# A two-helix minibinder against DNA polymerase III subunit delta'

Target sequence: MQQQLMQAIKNDKLSHAYLFEGSNKQALKEEAISFASAIICGDDEICHTRIAAHNHSDFLIMETEEATIKKEMIEEVLHKMNQKPIEGSYKVYIIVDFDKVTTQGENSILKFLEEPPGNTIALLLTSAPNEILPTIHSRCQHISVQDRQDISLTLSGQIPVPILMTLSKLLMSEDEAISWYTEKNFGEVRSQVVNWLQTLLNGDMMGLIQVSELQSHISERVSQQIALDMVQLFLQDILYLQLNEQSVSSFPDYEVVIQRISQKITIQQSINMIEAALSAKQKLLQYVNAALVFEQMAIKIVGEVRT

Starting binder sequence: SGAKKRRKAELKKEIKKNMKITLDYADQAVKNQNNGKIYSKTMKKYRKTFRYVEELLLEYDAL

Folding the sequences together gives this model.
């Protein structure tokens, strides 16, 4: 869930209406449901389970497979939100594919958006924001949701969550992620890469000697590509923490280490090291010798940290 | 000891110098990867300087 949404909850600065915009419908729904659950439930785990099961009196999600959302459907949502007693502090409703709403439907919801009864919050989701009336746009806080594949919810029972968070960033299918974890020993490879990278990021030049040992765990070209991807992801977690853009997302089990490193190096040093990792990935794609690629990147990272 | 401190300072200077030389050879090898003769000669120099840096690092760490 985005930081600005968490801040809105924390500071009790909730808007009455949000327009979630993005190209991926499932990503829009997941972000909106997560926000609604945080608004209604706080820390109540039983409540969160009820939201996920669509079984909460203060929560409504409306979605249709039809080409349009007619005025009558909108009026039914608004009617339900008026009739039920409030169990908590807020009522939240989600309208999926709000761009399907007819002009008449849009006009019928305007009064509800301007003067919602009680503490009611509208979450309107769209992949076609240009098809929505300007009057709706002017009454909503806009939230942009980026499309990404998130396999963590599907595989959480099969792969440890921290490892799954890393795998989800590598643009893998579910089958590929399972294969990497069970057959290619991804957990060990991940640990070896992070331990080696920590040595370099501490300015310890002995990390240069350790490159050959790391390579014994990544003998195949695909494993070498994945190792460089993980180097980039780890450095990005550091940079994003330094920029206050988000918490640690790819390596949550290393959050303390990442926080410590983020305080010891500058943002420019982080950027320069990410550029070294990107350059290494390009060289590997061009069939440059893998030992050369990793050794050159390691020298650049150690040199950057010690400047 | 004064002798150890002096040797560490000498090693630090030599390590820094040879890390730069090693990076220059790495860049040359990448640039010439499609010229087998130049690539092979450059990689030999790269390996020699990288191994020298490793030796210096092992000595530095032991002090």
């Amino acid at each position: 869930m985005q930081q600005q949404l968490m801040q809105a909850i924390k500071n009790d600065k909730l808007s009455h209406a949000y327009l979630f915009e993005g190209s991926n419908k499932q990503a829009l729904k997941e972000e909106a449901i997560s926000f609604a659950s945080a608004i209604i439930c706080g820390d109540d785990e039983i409540c969160h389970t009820r939201i996920a099961a669509h079984n909460h009196s203060d929560f409504l999600i409306m979605e249709t497979e039809e080409a349009t959302i007619k005025k009558e459907m909108i009026e039914e949502v608004l009617h339900k939100m008026n009739q039920k007693p409030i169990e908590g502090s807020y009522k939240v409703y989600i309208i999926v594919d709000f761009d399907k709403v007819t002009t008449q439907g849009e006009n019928s919801i305007l009064k509800f958006l301007e003067e919602p009864p009680g503490n009611t919050i509208a979450l309107l989701l769209t992949s076609a924001p240009n098809e929505i009336l300007p009057t709706i746009h002017s009454r909503c806080q806009h939230i942009s949701v980026q499309d990404r594949q998130d396999i963590s919810l599907t595989l959480s029972g099969q792969i440890p969550v921290p490892i799954l968070m890393t795998l989800s960033k590598l643009l893998m299918s579910e089958d590929e992620a399972i294969s990497w974890y069970t057959e290619k020993n991804f957990g060990e490879v991940r640990s070896q890469v992070v331990n080696w990278l920590q040595t370099l990021l501490n300015g310890d030049m002995m990390g240069l000697i350790q490159v050959s040992e790391l390579q014994s765990h990544i003998s195949e070209r695909v494993s070498q590509q994945i190792a460089l991807d993980m180097v980039q992801l780890f450095l990005q977690d550091i940079l994003y923490l330094q920029l206050n853009e988000q918490s640690v997302s790819s390596f949550p089990d290393y959050e303390v280490v990442i926080q410590r490193i983020s305080q010891k190096i500058t943002i420019q040093q982080s950027i320069n090291m990410i550029e070294a990792a990107l350059s290494a990935k390009q060289k590997l794609l061009q069939y440059v010798n893998a030992a050369l690629v990793f050794e050159q990147m390691a020298i650049k990272i150690v040199g950057e940290v010690r400047t | 000891s004064g002798a150890k401190k002096r040797r560490k300072a000498e090693l630090k200077k030599e390590i820094k110098k040879n890390m730069k030389i090693t990076l220059d050879y790495a860049d040359q090898a990448v640039k010439n990867q499609n010229n087998g003769k130049i690539y092979s000669k450059t990689m030999k120099k790269y390996r020699k300087t990288f191994r020298y840096v490793e030796e210096l690092l092992l000595e530095y760490d032991a002090l």

The site on DNA polymerase III subunit delta' was mostly helical. Target residues M205, M206, L208 and I209 formed a hydrophobic patch, and a second stretch mixed nonpolar L292 and I299 with polar E295 and Q296, flanked by the Y287 to N289 loop and by R306. All structures and binding changes described here were computed, and none was checked by measurement. Each candidate carried one swap and was compared with the running best, initially the starting binder.

## Q296 and the target loop

The first candidate, D27->N, altered a helix 1 aspartate that hydrogen-bonded to target Q296. Predicted affinity was lower. The variant could not be placed reliably on the target, but a neutral amide may have been a weaker acceptor than the carboxylate.

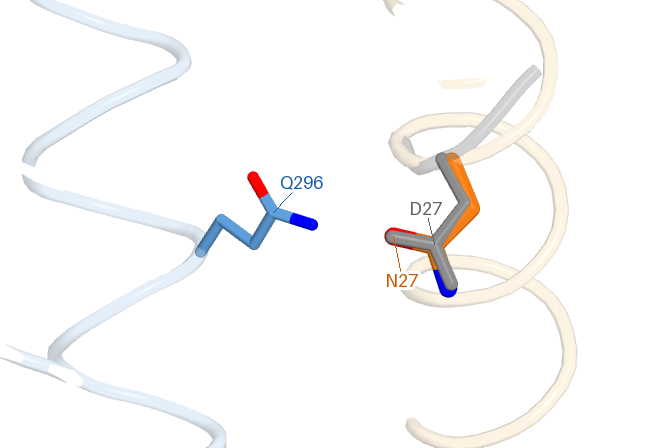
D27->N laid onto the earlier pose beside target Q296, with the old side chain gray, the new one orange and the target residue blue. The close-ups each come from a single predicted structure, whose polar contacts are dashed; the description keeps to bonds found in a majority of the models.

Q33->V changed a glutamine in the binder's loop that grazed target Q286, Y287 and V288. This candidate was a poorer predicted binder. Its position on the target was uncertain; possibly a short, branched side chain suited the loop less well than a flexible, polar one.

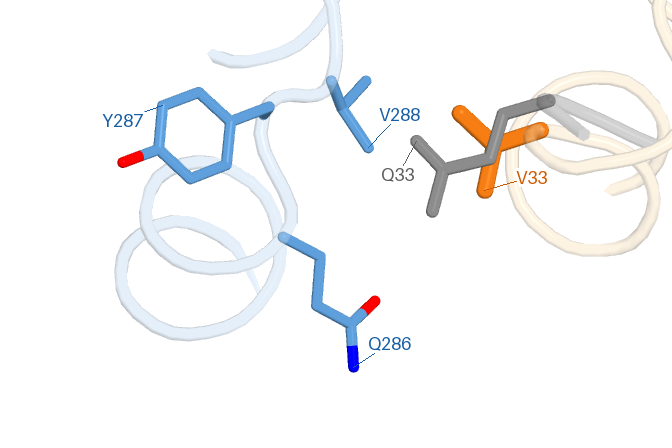
Q33->V with target Q286, Y287 and V288.

## Helix 2 along N289 to I299

On binder helix 2, F50 rested against target E295 and I299, and F50->M replaced its ring with a flexible chain. Predicted binding was weaker. No dependable bound arrangement emerged, which suggested that hydrophobic character alone was not enough here.

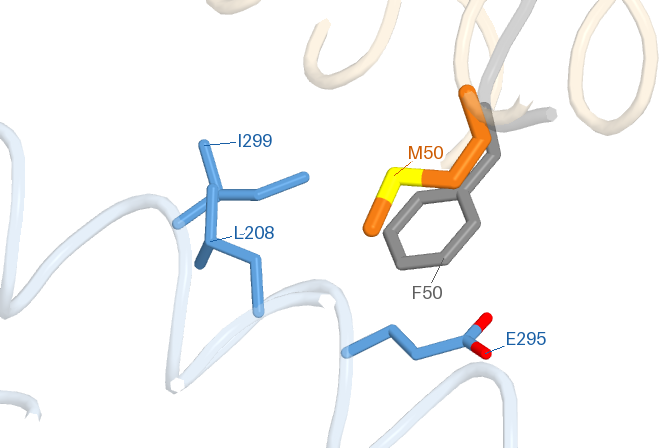
F50->M with target L208, E295 and I299.

F50->V put a much smaller residue at the same contact with target E295 and I299. The swap was predicted to diminish binding. The complex was poorly defined, and valine was probably too short to fill the ring's space.

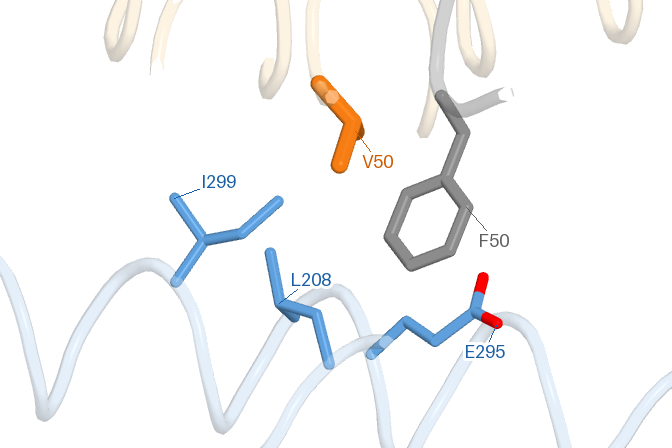
F50->V with target L208, E295 and I299.

F50->I exchanged that ring for a branched side chain one carbon larger than valine. Predicted affinity was again lower. This candidate also lacked a clear placement, hinting that the surface by target I299 preferred something broad and flat.

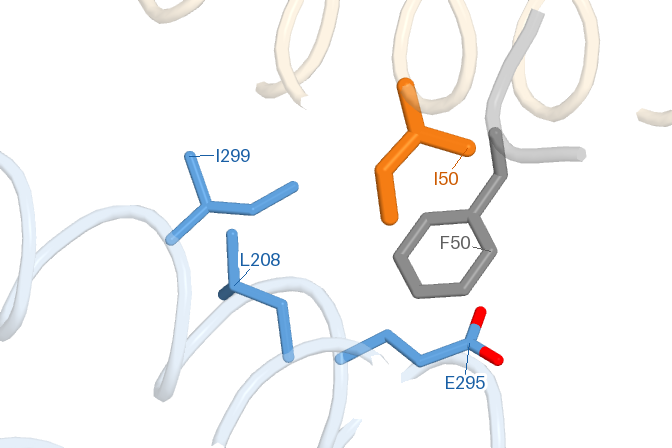
F50->I with target L208, E295 and I299.

Y39->F removed the hydroxyl from a helix 2 tyrosine that only brushed target N289. The result was a poorer predicted binder. It had no trustworthy bound model, and so faint an original contact did not explain the loss.

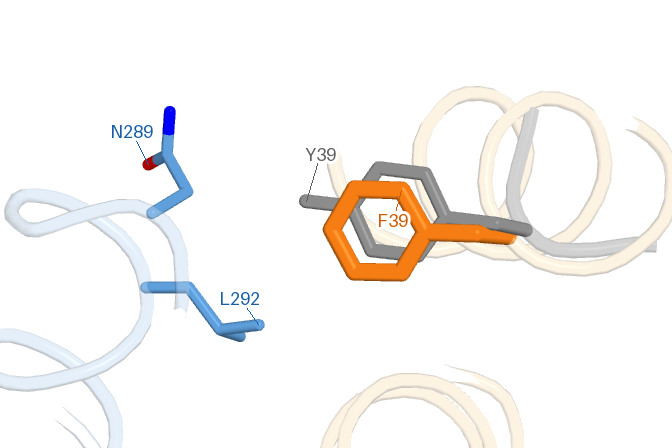
Y39->F laid onto the earlier pose, with target N289 and L292.

## Helix 2 around L208 and I209

L58->V shortened a binder leucine that lay against target I209. Predicted binding weakened, leaving the starting binder as the running best. How the variant would sit was unclear, though valine may have lacked the reach to cover I209.

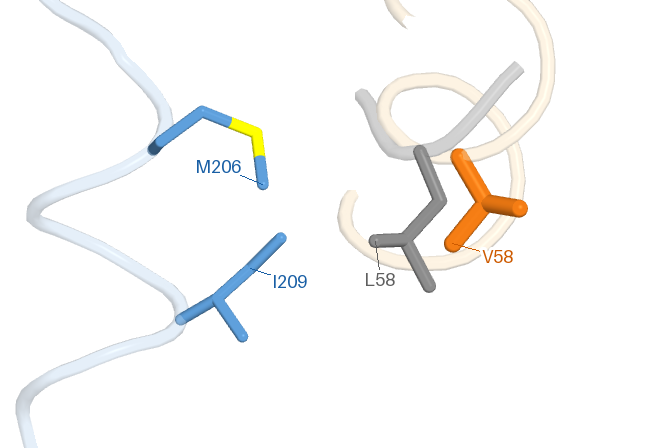
L58->V laid onto the earlier pose, with target M206 and I209.

One helical turn away, E54->Q neutralized a binder glutamate that also leaned on target I209. Predicted affinity was much higher, and this candidate became the running best. Q54 kept the I209 contact and hydrogen-bonded to the backbone of target L208. Elsewhere, binder M43 gained contact with target N289, while binder L23 lost target Q296. The likely reason was that glutamine could donate a hydrogen bond, which charged glutamate could not, and cost less to bury against a nonpolar patch.

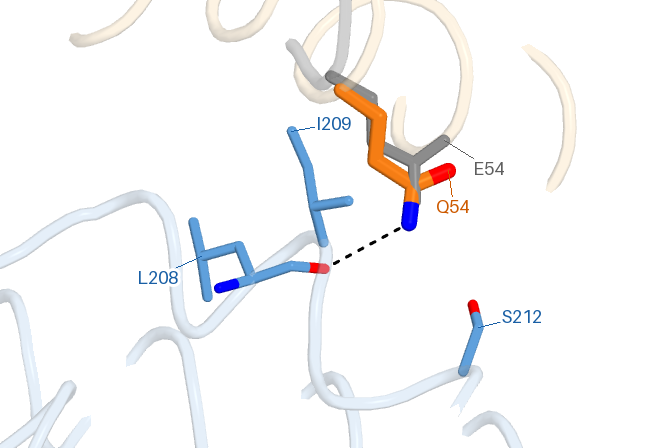
E54->Q with target L208, I209 and S212.

With Q54 in place, L58->M offered target I209 a longer, unbranched side chain in place of leucine. Predicted binding was much weaker. M58 still touched I209, but binder A26 and M43 lost their contacts with target L292 and N289, respectively. Methionine may have shifted the binder enough to loosen the far end of the interface.

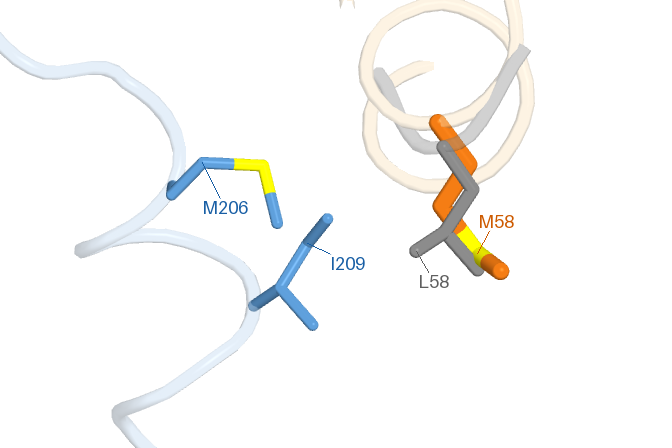
L58->M with target M206 and I209.

F50->L tested leucine in place of the binder ring that met target E295 and I299, now alongside Q54. The swap was predicted to diminish binding sharply. No convincing complex was obtained. Together with methionine, valine and isoleucine, this result implied that aliphatic side chains could not reproduce the size and shape of phenylalanine here.

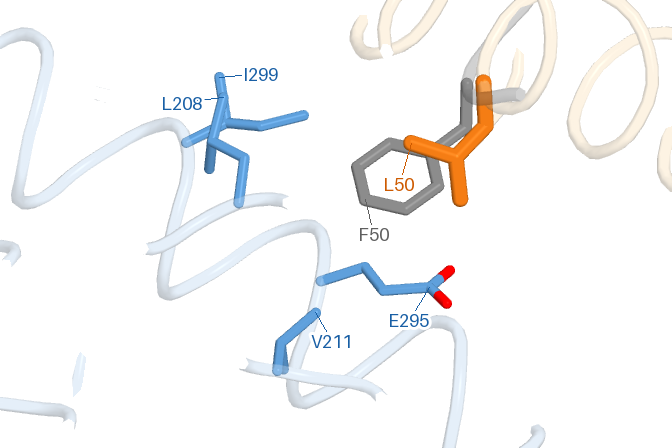
F50->L laid onto the earlier pose, with target L208, V211, E295 and I299.

L57->V trimmed a binder leucine that contacted target M205 and L208 in the running best. This candidate was a better predicted binder, and V57 was carried forward with Q54. Valine nestled against target M205, M206 and I209. Binder L58 and Y60 picked up target M206 and M205, respectively, and binder L23 regained target Q296, although binder M19 lost target M205. The smaller residue probably let the end of helix 2 settle closer to the patch.

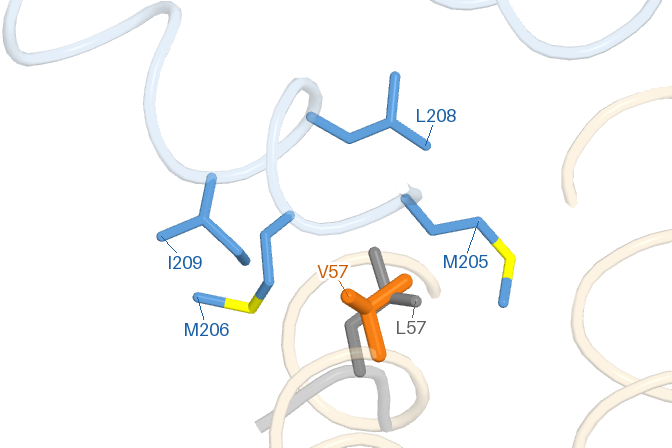
L57->V with target M205, M206, L208 and I209.

## The binder's ends, toward R306, M205 and M206

K12->E reversed the charge of a helix 1 lysine that sat close to the positively charged target R306. It was predicted to boost binding greatly and joined Q54 and V57 in the running best. E12 formed a salt bridge with R306, with no contacts gained or lost elsewhere. Turning a repulsion into an attraction most likely accounted for the gain.

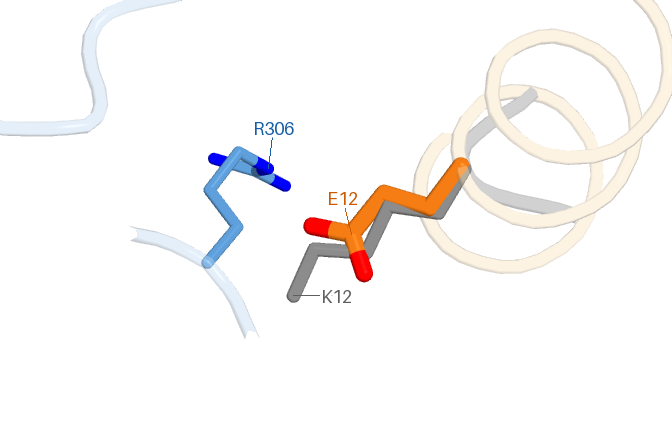
K12->E with target R306.

Near the binder's C terminus, D61->N took the charge off an aspartate resting on target M206. Predicted affinity was about the same, and the swap was not kept. N61 made the same contact, which apparently did not depend on charge.

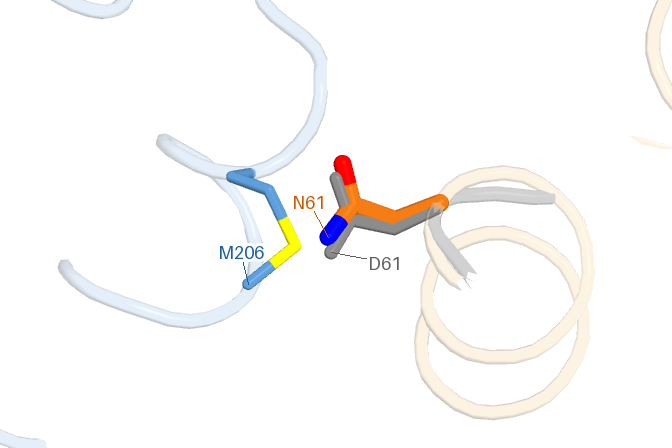
D61->N with target M206.

E14->I made a helix 1 position hydrophobic where glutamate had no consistent contact with the target. Predicted binding was essentially unchanged, so E14 stayed. Isoleucine found no lasting partner either, which probably explained the indifference. Binder D61 came near the like-charged target D204 without an evident net cost.

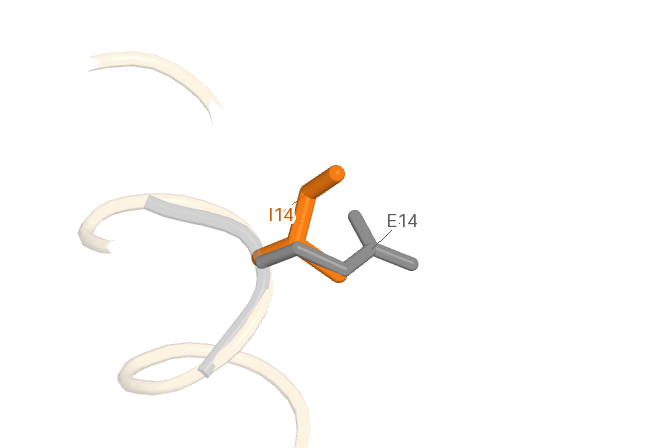
E14->I, with no target residue close enough to be drawn.

Y60->M replaced a binder tyrosine that lay against target M205. The candidate was a comparable predicted binder and was not carried forward. M60 only skimmed M205, suggesting that close packing at this position added little.

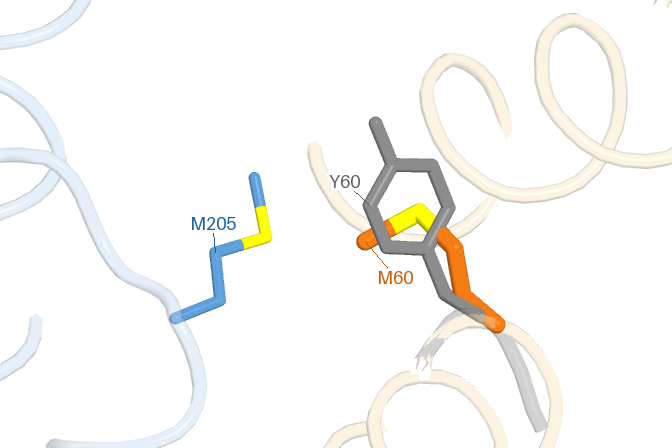
Y60->M with target M205.

L58->I moved the branch point of a binder side chain that by then touched both target M206 and I209. Predicted affinity hardly moved, and leucine was retained. I58 contacted only I209, which binder V57 no longer reached. Binder Q33 gained a hydrogen bond to the backbone of target V288, and binder D61 approached the like-charged target D204. These changes may have offset one another. Although valine and methionine were tried in earlier backgrounds, the series suggested that position 58 suited a branched side chain of leucine's size.

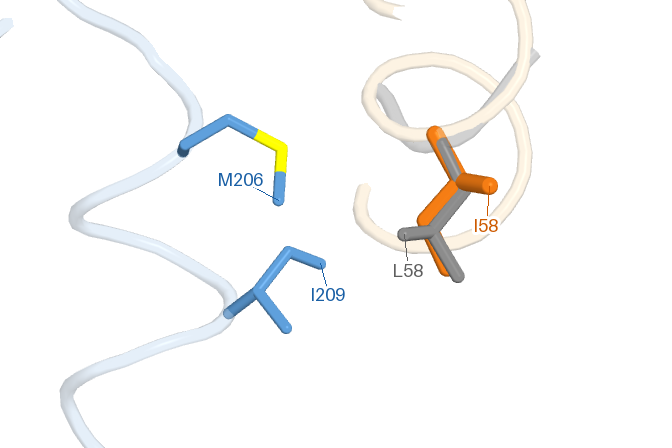
L58->I with target M206 and I209.

## The contact with L292 and E295

Y46->K put a flexible cation in place of a helix 2 tyrosine that packed against target L292 and hydrogen-bonded to target E295. Predicted binding was far weaker, and the running best stood. The binder adopted a different pose, in which K46 formed a salt bridge with target E275. Tyrosine's ring and hydroxyl had probably helped fix the original orientation, and the new ion pair did not appear to compensate.

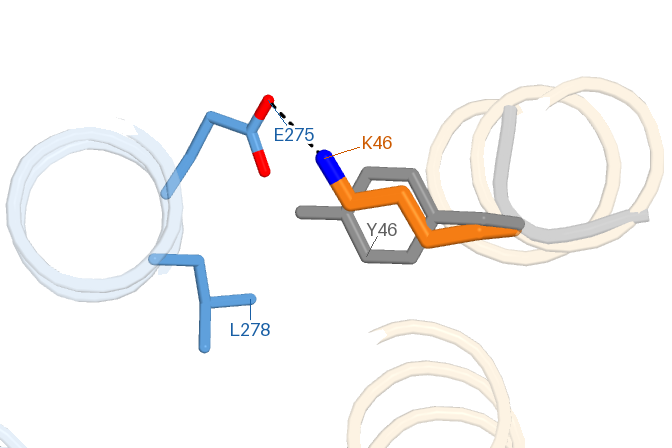
Y46->K with the old binder laid onto the new pose, showing target E275 and L278.

## The whole interface

The best design overall combined K12->E, E54->Q and L57->V, and its predicted affinity was much higher than that of the starting binder.

Final binder sequence: SGAKKRRKAELEKEIKKNMKITLDYADQAVKNQNNGKIYSKTMKKYRKTFRYVQELVLEYDAL

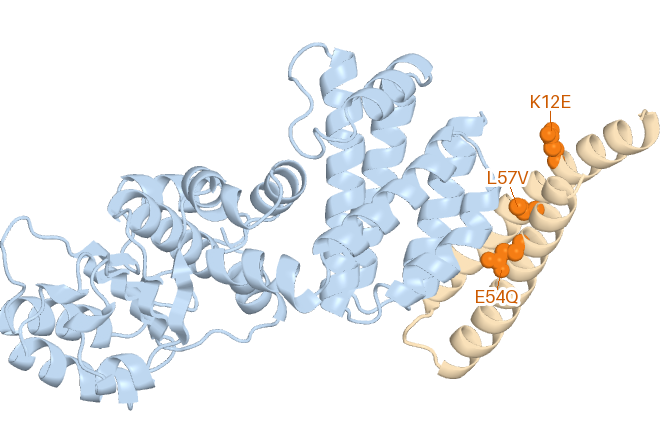
The final complex, with the target pale blue, the binder pale orange and the side chains changed by K12->E, E54->Q and L57->V as orange spheres.

The predictions favored a nonpolar core over target L292 and I299, with phenylalanine at binder position 50 and tyrosine at 46, whose hydroxyl could reach target E295. Binder M19, T22, L23, A26 and M43 also lined this surface, though they were never varied. At the target's M205 to I209 patch, the preferred binder residues were a neutral hydrogen-bond donor at 54, a compact valine at 57, and leucine or isoleucine at 58. Around the core, the predictions favored acidic residues at binder positions 12 and 27, facing target R306 and Q296, and keeping binder Q33 and Y39 near the target loop. Binder positions 14, 60 and 61 each tolerated the one alternative tried.

Predicted binding suffered with a positive charge opposite target R306 or a carboxylate against target I209. It was also weaker when the binder had an aliphatic side chain at 50, lysine at 46, leucine at 57, or valine or methionine at 58.